Interviewer: The target is small ribosomal subunit protein bS16: MAVKLRLKRIGGRQKPFYRIVAADSRSPRDGKFIEMIGTYNPVKGKDEINIDEEKALKWLNNGAEVTDTVRNIFSRKGIMEKYANSKTKASKKEVKKD

The starting binder is an antibody Fv: VH: EVQLVQSGAEVKKPGESLRISCKGSGYNFTDYKYSWVRQMPGKGLEWMGRIIPKYSITNYSPSFQGHVTLSADKSISTAYLQWSSLKASDTAIYYCARDGLGGYEYLDSWGQGTLVTVSS VL: DIQMTQSPSSLSASVGDRVTITCRASQSIISDFNWYQQKPGKAPKLLIYANDKLQSGVPSRFSGRLSGTDFTLTISSLQPEDFATYYCQQNFLSPYTFGQGTKVEIK

Structure prediction before any mutation:
Amino acid sequence: MAVKLRLKRIGGRQKPFYRIVAADSRSPRDGKFIEMIGTYNPVKGKDEINIDEEKALKWLNNGAEVTDTVRNIFSRKGIMEKYANSKTKASKKEVKKD
Amino acid sequence: EVQLVQSGAEVKKPGESLRISCKGSGYNFTDYKYSWVRQMPGKGLEWMGRIIPKYSITNYSPSFQGHVTLSADKSISTAYLQWSSLKASDTAIYYCARDGLGGYEYLDSWGQGTLVTVSS
Amino acid sequence: DIQMTQSPSSLSASVGDRVTITCRASQSIISDFNWYQQKPGKAPKLLIYANDKLQSGVPSRFSGRLSGTDFTLTISSLQPEDFATYYCQQNFLSPYTFGQGTKVEIK
């Protein structure tokens, strides 16, 4: 899948603020995106993170690539662990049938 | 011109299944996302969920999770809203709406609505 | 879930009046709001998206503004065709909740 989960800056010049977005891998960094997954507000010493976990897991399960920054954010919110668990259960969903 | 045409009004009994449709025309159907919005008699708008047909990805409001299913048939440019078992409280008008390009969730074109009446 | 509180729930106004409707989000980091107009028996129609961007074909008397968690729809000079119910919607996090609506009636 040619989809990447990445940050998109939306804050003003003095207050950086980011959306976490699913976007086509070929799209420019500041271009269109498929949908918003969450936000990241870098605040000194206590970042504010809001994630639509269902969306995040659905894109991961569909094979989306994840930038290092977004992977770190997802790990801090426990999403990468949930993805690993769901991937294990999905692979046990045996493809062998008549 | 951009149009979203919904299937006609339905009168059903509790426990019956139903699928209503929303056909998009005048644009490339798979470039967009589609939301369904409920309006109960005399009430406001409720976002039910959204489908991204290109990737077969759905997202549901918790209030509707497990009660409805969103789907799409890209070959006929049609989105669907489906109940496996209707309740009397499902009596409402249901709108389909197209999400705008660019990844933001704004509903730039709306279908005419489908009245669903569920009564014994 | 992000709750959207509109005020007022209804108002009466005359043609030519300046009308302001406010929508407040339950979380202070919400920044992406839409406004819709709905007339009786009709589907809603998009007016404002992305806080302050005017949808194509919408008259310039409509404007949106964001201040903190407060999003404001303003109609600078009310026209006869503007008597309707107005809904805000946040499109920040799912579920993309609507406000309860504001009915604008003729005085």
């Amino acid at each position: 899948m040619a989809v990447k989960l990445r940050l998109k800056r939306i804050g003003g010049r003095q207050k950086p603020f980011y959306r976490i977005v699913a976007a086509d891998s070929r799209s420019p960094r500041d271009g269109k995106f498929i949908e918003m997954i969450g936000t990241y507000n870098p605040v000194k010493g206590k970042d504010e993170i809001n994630i639509d976990e269902e969306k995040a897991l659905k894109w991961l399960n569909n094979g989306a690539e994840v930038t290092d920054t977004v992977r770190n954010i997802f790990s801090r919110k426990g999403i990468m662990e949930k993805y690993a668990n769901s991937k294990t259960k999905a692979s046990k969903k045996e493809v062998k049938k008549d | 011109e951009v149009q979203l045409v919904q299937s006609g009004a339905e009168v059903k009994k509790p426990g019956e299944s139903l699928r209503i449709s929303c056909k998009g025309s005048g644009y490339n159907f798979t470039d967009y996302k589609y939301s369904w919005v409920r309006q109960m008699p005399g009430k406001g708008l409720e976002w039910m969920g959204r489908i991204i047909p290109k990737y077969s990805i759905t997202n549901y409001s918790p209030s509707f999770q497990g009660h409805v299913t969103l789907s799409a048939d890209k070959s006929i440019s049609t989105a669907y809203l489906q109940w496996s078992s209707l309740k009397a409280s499902d009596t409402a008008i249901y709108y389909c709406a197209r999400d705008g390009l660019g990844g933001y969730e704004y509903l730039d074109s709306w279908g005419q609505g489908t009245l669903v009446t569920v009564s014994s | 879930d992000i709750q959207m509180t509109q005020s007022p729930s209804s108002l009466s106004a005359s043609v030519g009046d300046r009308v302001t409707i406010t929508c407040r989000a339950s979380q202070s980091i919400i920044s992406d709001f839409n406004w819709y107009q709905q007339k009786p028996g009709k589907a809603p129609k998009l007016l404002i998206y992305a806080n302050d961007k005017l949808q194509s074909g919408v008259p310039s008397r409509f404007s949106g503004r964001l201040s903190g968690t407060d999003f404001t729809l303003t109609i600078s000079s009310l026209q006869p065709e503007d008597f309707a119910t107005y809904y805000c919607q946040q499109n920040f996090l799912s579920p993309y909740t609507f406000g309860q609506g504001t009915k604008v009636e003729i005085k």

Where do they meet?

Designer: At a site spanning target strand residues Arg19 and Ile34 to Met36, loop residue Phe33, and a helix carrying Glu54, Lys55, Lys58, Trp59 and Asn62. All structures and binding effects here are computed rather than measured, and may be mistaken. HC and LC mark the binder's heavy and light chains, each numbered sequentially.

Interviewer: What happens with LC Ile29Arg + LC Phe92Asp?

Designer: Predicted affinity decreases. LC Arg29 gains a hydrogen bond to target Asn50, and LC Asp92 a salt bridge to target Arg19. But the phenylalanine lay against target Phe17, Met36 and Thr39, and aspartate keeps only Met36. The polar gains probably cannot replace that packing.

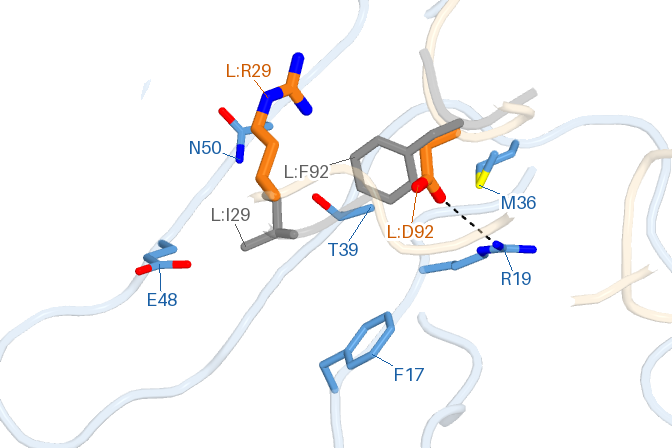
LC Ile29Arg + LC Phe92Asp, with old side chains gray, new ones orange, and target residues including Arg19, Met36 and Asn50 blue. Throughout, dashed lines are the polar contacts of just the one model drawn; the discussion ignores those that don't recur across predictions.

Interviewer: And HC Asn59Arg + HC Glu105Arg?

Designer: A large predicted loss. HC Asn59 originally hydrogen-bonds to target Glu54, while HC Glu105 sits near the similarly charged target Glu35. Reversing that charge looks sensible, but the variant cannot be placed reliably on the target, so its contacts offer no explanation.

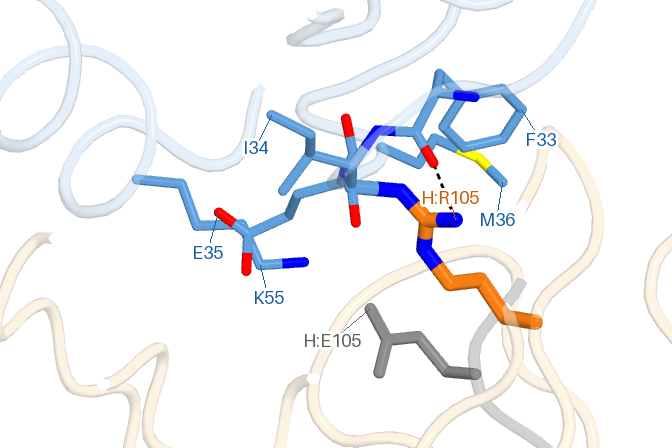
HC Glu105Arg with target Phe33, Glu35, Met36 and Lys55.

Interviewer: How about HC Arg50Glu + HC Tyr104Asp?

Designer: The prediction hardly changes. HC position 50 trades a salt bridge with target Glu35 for a like-charge pairing, and HC position 104 lets go of target Arg19 and Phe33. The binder shifts, however, and new contacts, including a hydrogen bond from HC Asn59 to target Glu35, may compensate.

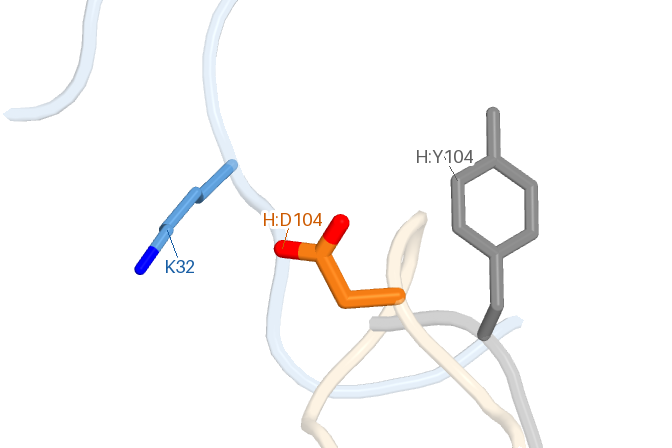
HC Tyr104Asp near target Lys32, with the old binder overlaid on the new pose.

Interviewer: What does HC Ile57Thr + HC Leu101Arg do?

Designer: Predicted affinity stays about level. Threonine still rests on target Trp59, though it loses isoleucine's contact with target Asn62. HC Leu101 only grazed target Lys32, and arginine finds no lasting partner.

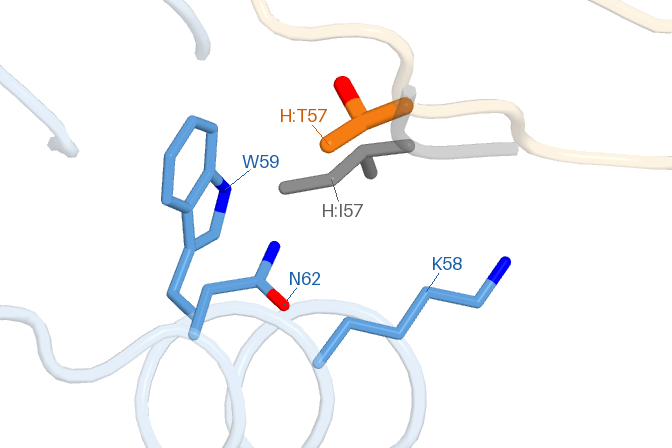
HC Ile57Thr beside target Lys58, Trp59 and Asn62.

Interviewer: And HC Gly103Asn + LC Tyr96Ser?

Designer: Essentially a tie in the prediction, so the starting design remains the parent sequence. HC position 103 exchanges a backbone hydrogen bond with target Phe33 for a bond to target Lys8. Serine loses the tyrosine's bond to target Lys55, perhaps offset by new hydrogen bonds nearby.

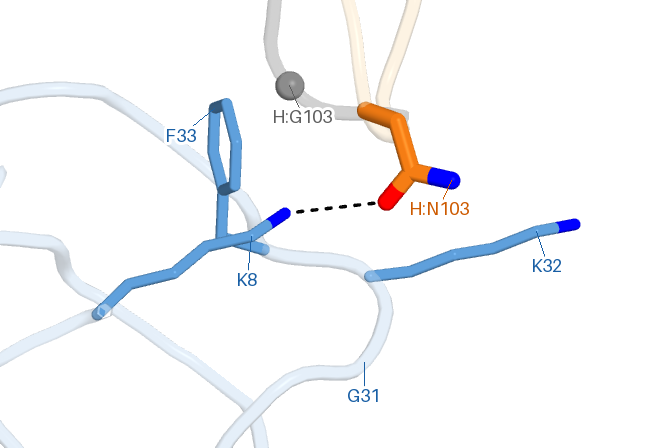
HC Gly103Asn near target Lys8 and Phe33, with the old binder overlaid on the new pose.

Interviewer: What about HC Leu101Tyr + HC Gly103Lys?

Designer: This pair is predicted to stabilize the complex, and the variant becomes the parent sequence. HC Tyr101 settles against target Ile34, a hydrophobic contact leucine lacked. HC Lys103 gives up glycine's bond to target Phe33, but touches target Gly31 and makes a backbone hydrogen bond with target Arg19. Either substitution could be responsible.

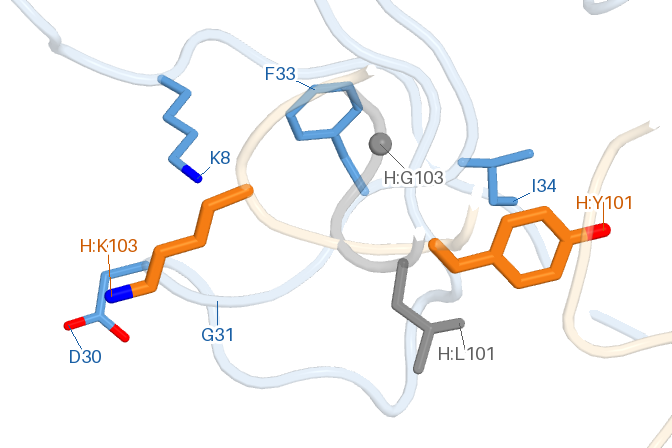
HC Leu101Tyr + HC Gly103Lys near target Gly31, Phe33 and Ile34, with the old binder overlaid on the new pose.

Interviewer: How does HC Lys54Tyr + LC Ser94Gln compare?

Designer: It comes out behind in the prediction. Both positions turn glancing contacts into closer ones: tyrosine meets target Met1, and glutamine hydrogen-bonds to target Lys55. The cost may lie elsewhere, since HC Asn59 loses target Glu35 and Lys55, and HC Gly102 loses its backbone bond to target Phe33.

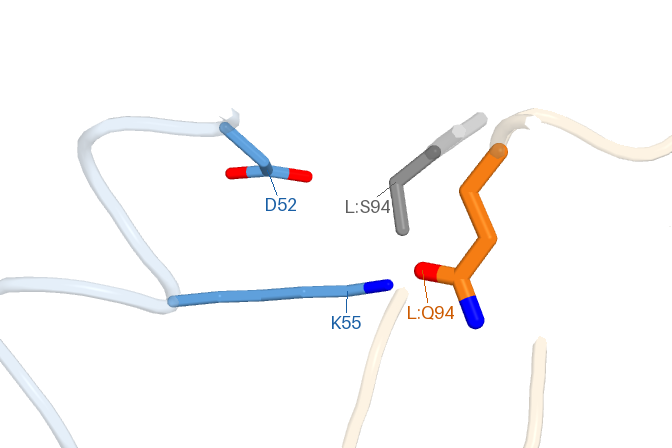
LC Ser94Gln beside target Asp52 and Lys55.

Interviewer: And HC Leu107Phe + LC Ile29Ala?

Designer: The modelled interaction gets stronger, and both substitutions join the parent sequence. Direct contacts explain little: neither old residue holds the target, nor does HC Phe107, and LC Ala29 just brushes target Asn50. The effect may be indirect, as HC Glu105 now hydrogen-bonds to the backbone of target Met36, and the LC Phe92 backbone to target Lys55.

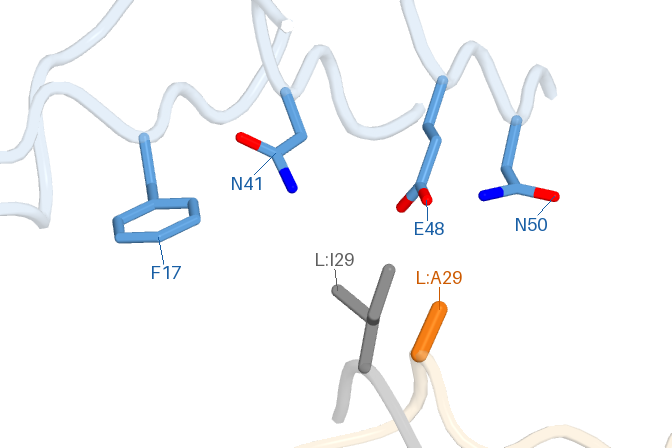
LC Ile29Ala with target Phe17, Glu48 and Asn50.

Interviewer: What comes of HC Gly102Leu + LC Phe92Ala?

Designer: Predicted affinity decreases sharply. Leucine loses glycine's backbone bond with target Phe33, possibly because the loop needs a shape that glycine adopts more easily. Alanine scarcely reaches target Met36, where the ring used to rest, and the backbone bond to target Lys55 goes too.

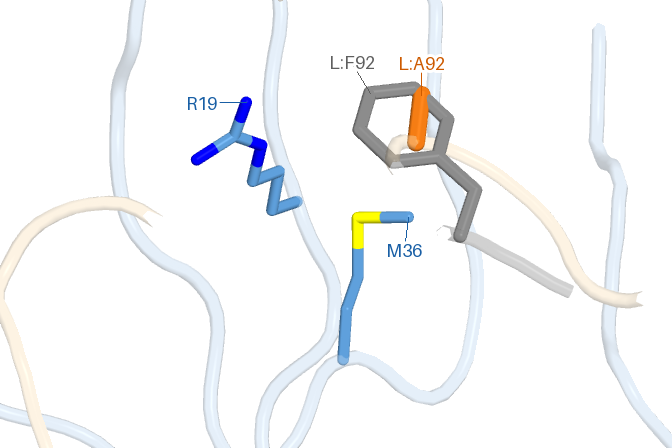
LC Phe92Ala beside target Arg19 and Met36.

Interviewer: And HC Ile52Trp + LC Ser94Tyr?

Designer: That is predicted to destabilize the complex greatly. In the parent sequence, HC Ile52 sits against target Ile34 and LC Ser94 hydrogen-bonds to target Asp52. Bulky rings may not fit, but no dependable binding arrangement emerges, so that remains a guess.

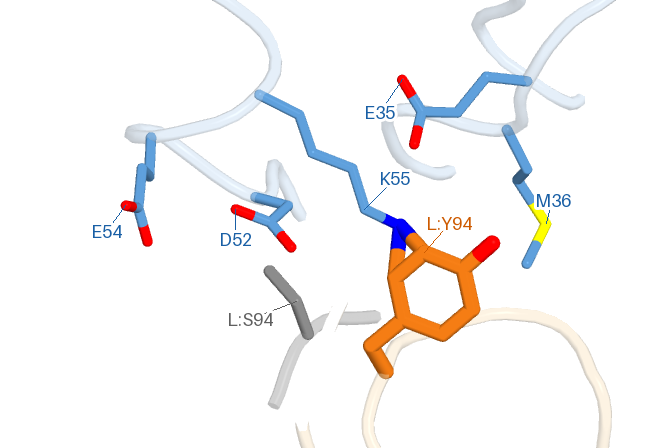
LC Ser94Tyr with target Asp52, Glu54 and Lys55.

Interviewer: How does HC Arg50Pro + HC Ile57Met fare?

Designer: The modelled interaction gets much weaker. Methionine keeps isoleucine's contacts and adds target Lys58, while proline removes the salt bridge to target Glu35. The HC Arg50Glu variant lost that bridge without a predicted penalty, so proline may do additional harm by distorting the backbone.

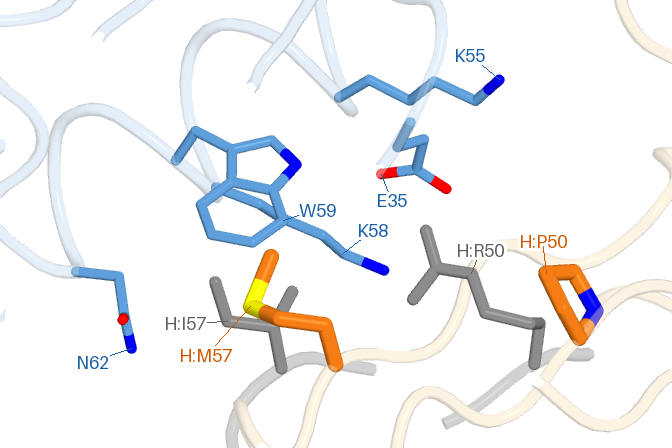
HC Arg50Pro + HC Ile57Met with target Glu35, Lys58, Trp59 and Asn62.

Interviewer: What about HC Thr58Asp + HC Tyr101Phe?

Designer: No appreciable predicted change, so neither is kept. Aspartate retains the backbone bond to target Lys58 and adds a salt bridge, while contacts elsewhere come and go. Phenylalanine covers target Ile34 as tyrosine does, suggesting the hydroxyl is dispensable.

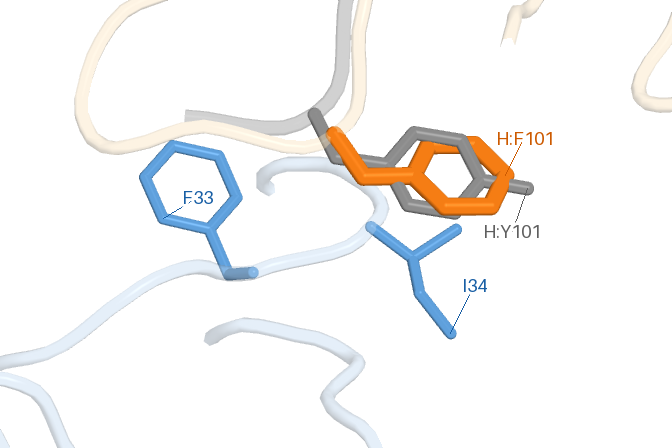
HC Tyr101Phe beside target Phe33 and Ile34.

Interviewer: And HC Ile57Thr + LC Ser94Gly?

Designer: A predicted loss. Threonine only skims target Trp59 and Asn62, and glycine drops serine's hydrogen bonds to target Asp52. HC Ile57Thr appeared earlier in a neutral variant, which casts suspicion on glycine, although there the threonine stayed against target Trp59.

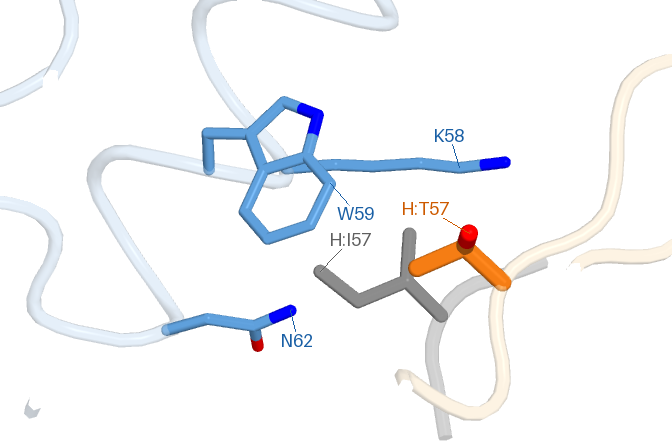
HC Ile57Thr with target Lys58, Trp59 and Asn62.

Interviewer: What does LC Gln27Tyr + LC Phe92Leu give?

Designer: A weaker modelled interaction. Tyrosine makes fuller contact with target Asn50 than glutamine did, and leucine lies against target Met36 and Thr39. However, LC position 92 loses its backbone bond to target Lys55, and LC Ser94 loses a bond to target Asp52. Hydrophobicity alone may not replace the ring's shape.

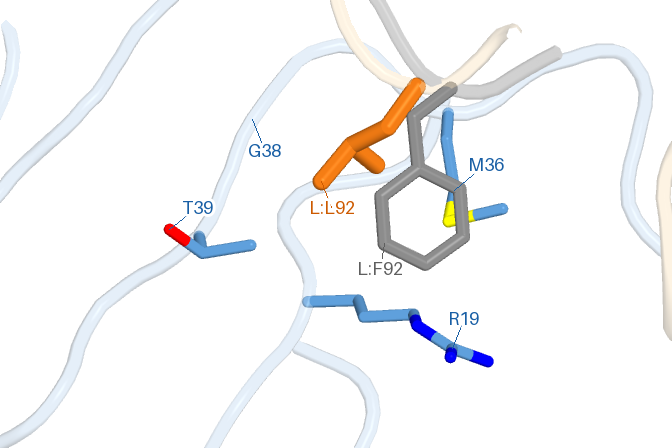
LC Phe92Leu near target Met36, Gly38 and Thr39.

Interviewer: And HC Lys103Glu + LC Ser94Leu?

Designer: This variant comes out ahead in the prediction and becomes the parent sequence. HC Glu103 keeps the backbone bond to target Arg19, adds salt bridges to target Lys8 and Arg19, and leans on target Phe33. An acid plausibly suits that basic patch better than lysine. LC Leu94 loses serine's side-chain bond but keeps the backbone bond to target Asp52, and nestles against target Asp52, Glu54 and Lys55, whose carbon atoms offer packing surface. The two contributions cannot be separated.

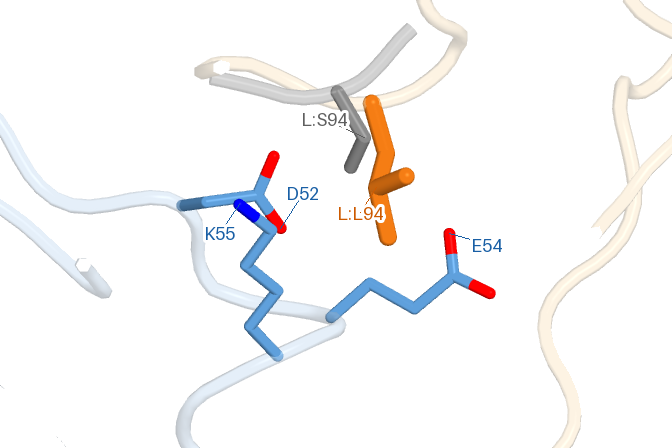
LC Ser94Leu beside target Asp52, Glu54 and Lys55.

Interviewer: Which design is best overall?

Designer: That one, with a large predicted gain over the start and a confidently modelled interface. It carries HC Leu101Tyr + HC Gly103Glu + HC Leu107Phe + LC Ile29Ala + LC Ser94Leu: VH: EVQLVQSGAEVKKPGESLRISCKGSGYNFTDYKYSWVRQMPGKGLEWMGRIIPKYSITNYSPSFQGHVTLSADKSISTAYLQWSSLKASDTAIYYCARDGYGEYEYFDSWGQGTLVTVSS VL: DIQMTQSPSSLSASVGDRVTITCRASQSAISDFNWYQQKPGKAPKLLIYANDKLQSGVPSRFSGRLSGTDFTLTISSLQPEDFATYYCQQNFLLPYTFGQGTKVEIK

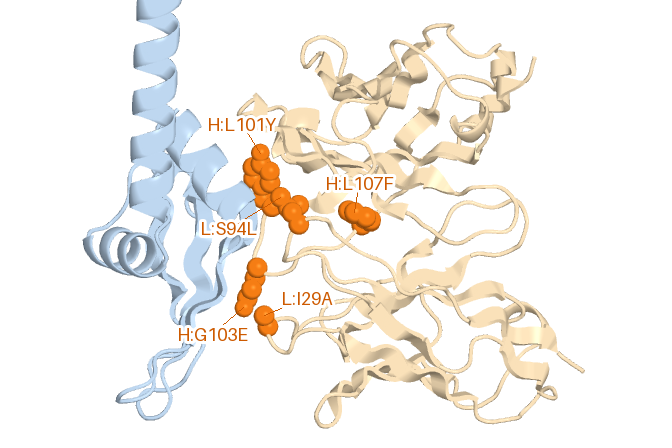
The final complex, with the target pale blue, the binder pale orange and side chains that differ from the start as orange spheres.

Interviewer: So what does this target want from a binder?

Designer: Substitutions came in pairs, so single-position preferences are inferences. The predictions favor hydrophobic packing: HC Ile52, HC Tyr55 and an aromatic HC position 101 around target Ile34, HC Tyr55 and HC Ile57 on target Trp59, LC Phe92 on target Met36, and LC Leu94 beside the target helix. They also favor acids at HC position 103, facing target Lys8 and Arg19, and LC position 32, facing that same arginine. Backbone hydrogen bonds, such as the one from HC Gly102 to target Phe33, look worth preserving.

They disfavor variants that replace LC Phe92, put proline at HC position 50, introduce arginines at HC positions 59 and 105 together, or pair large rings at HC position 52 and LC position 94. Above all, they argue against adding a polar contact at the expense of existing packing and backbone bonds.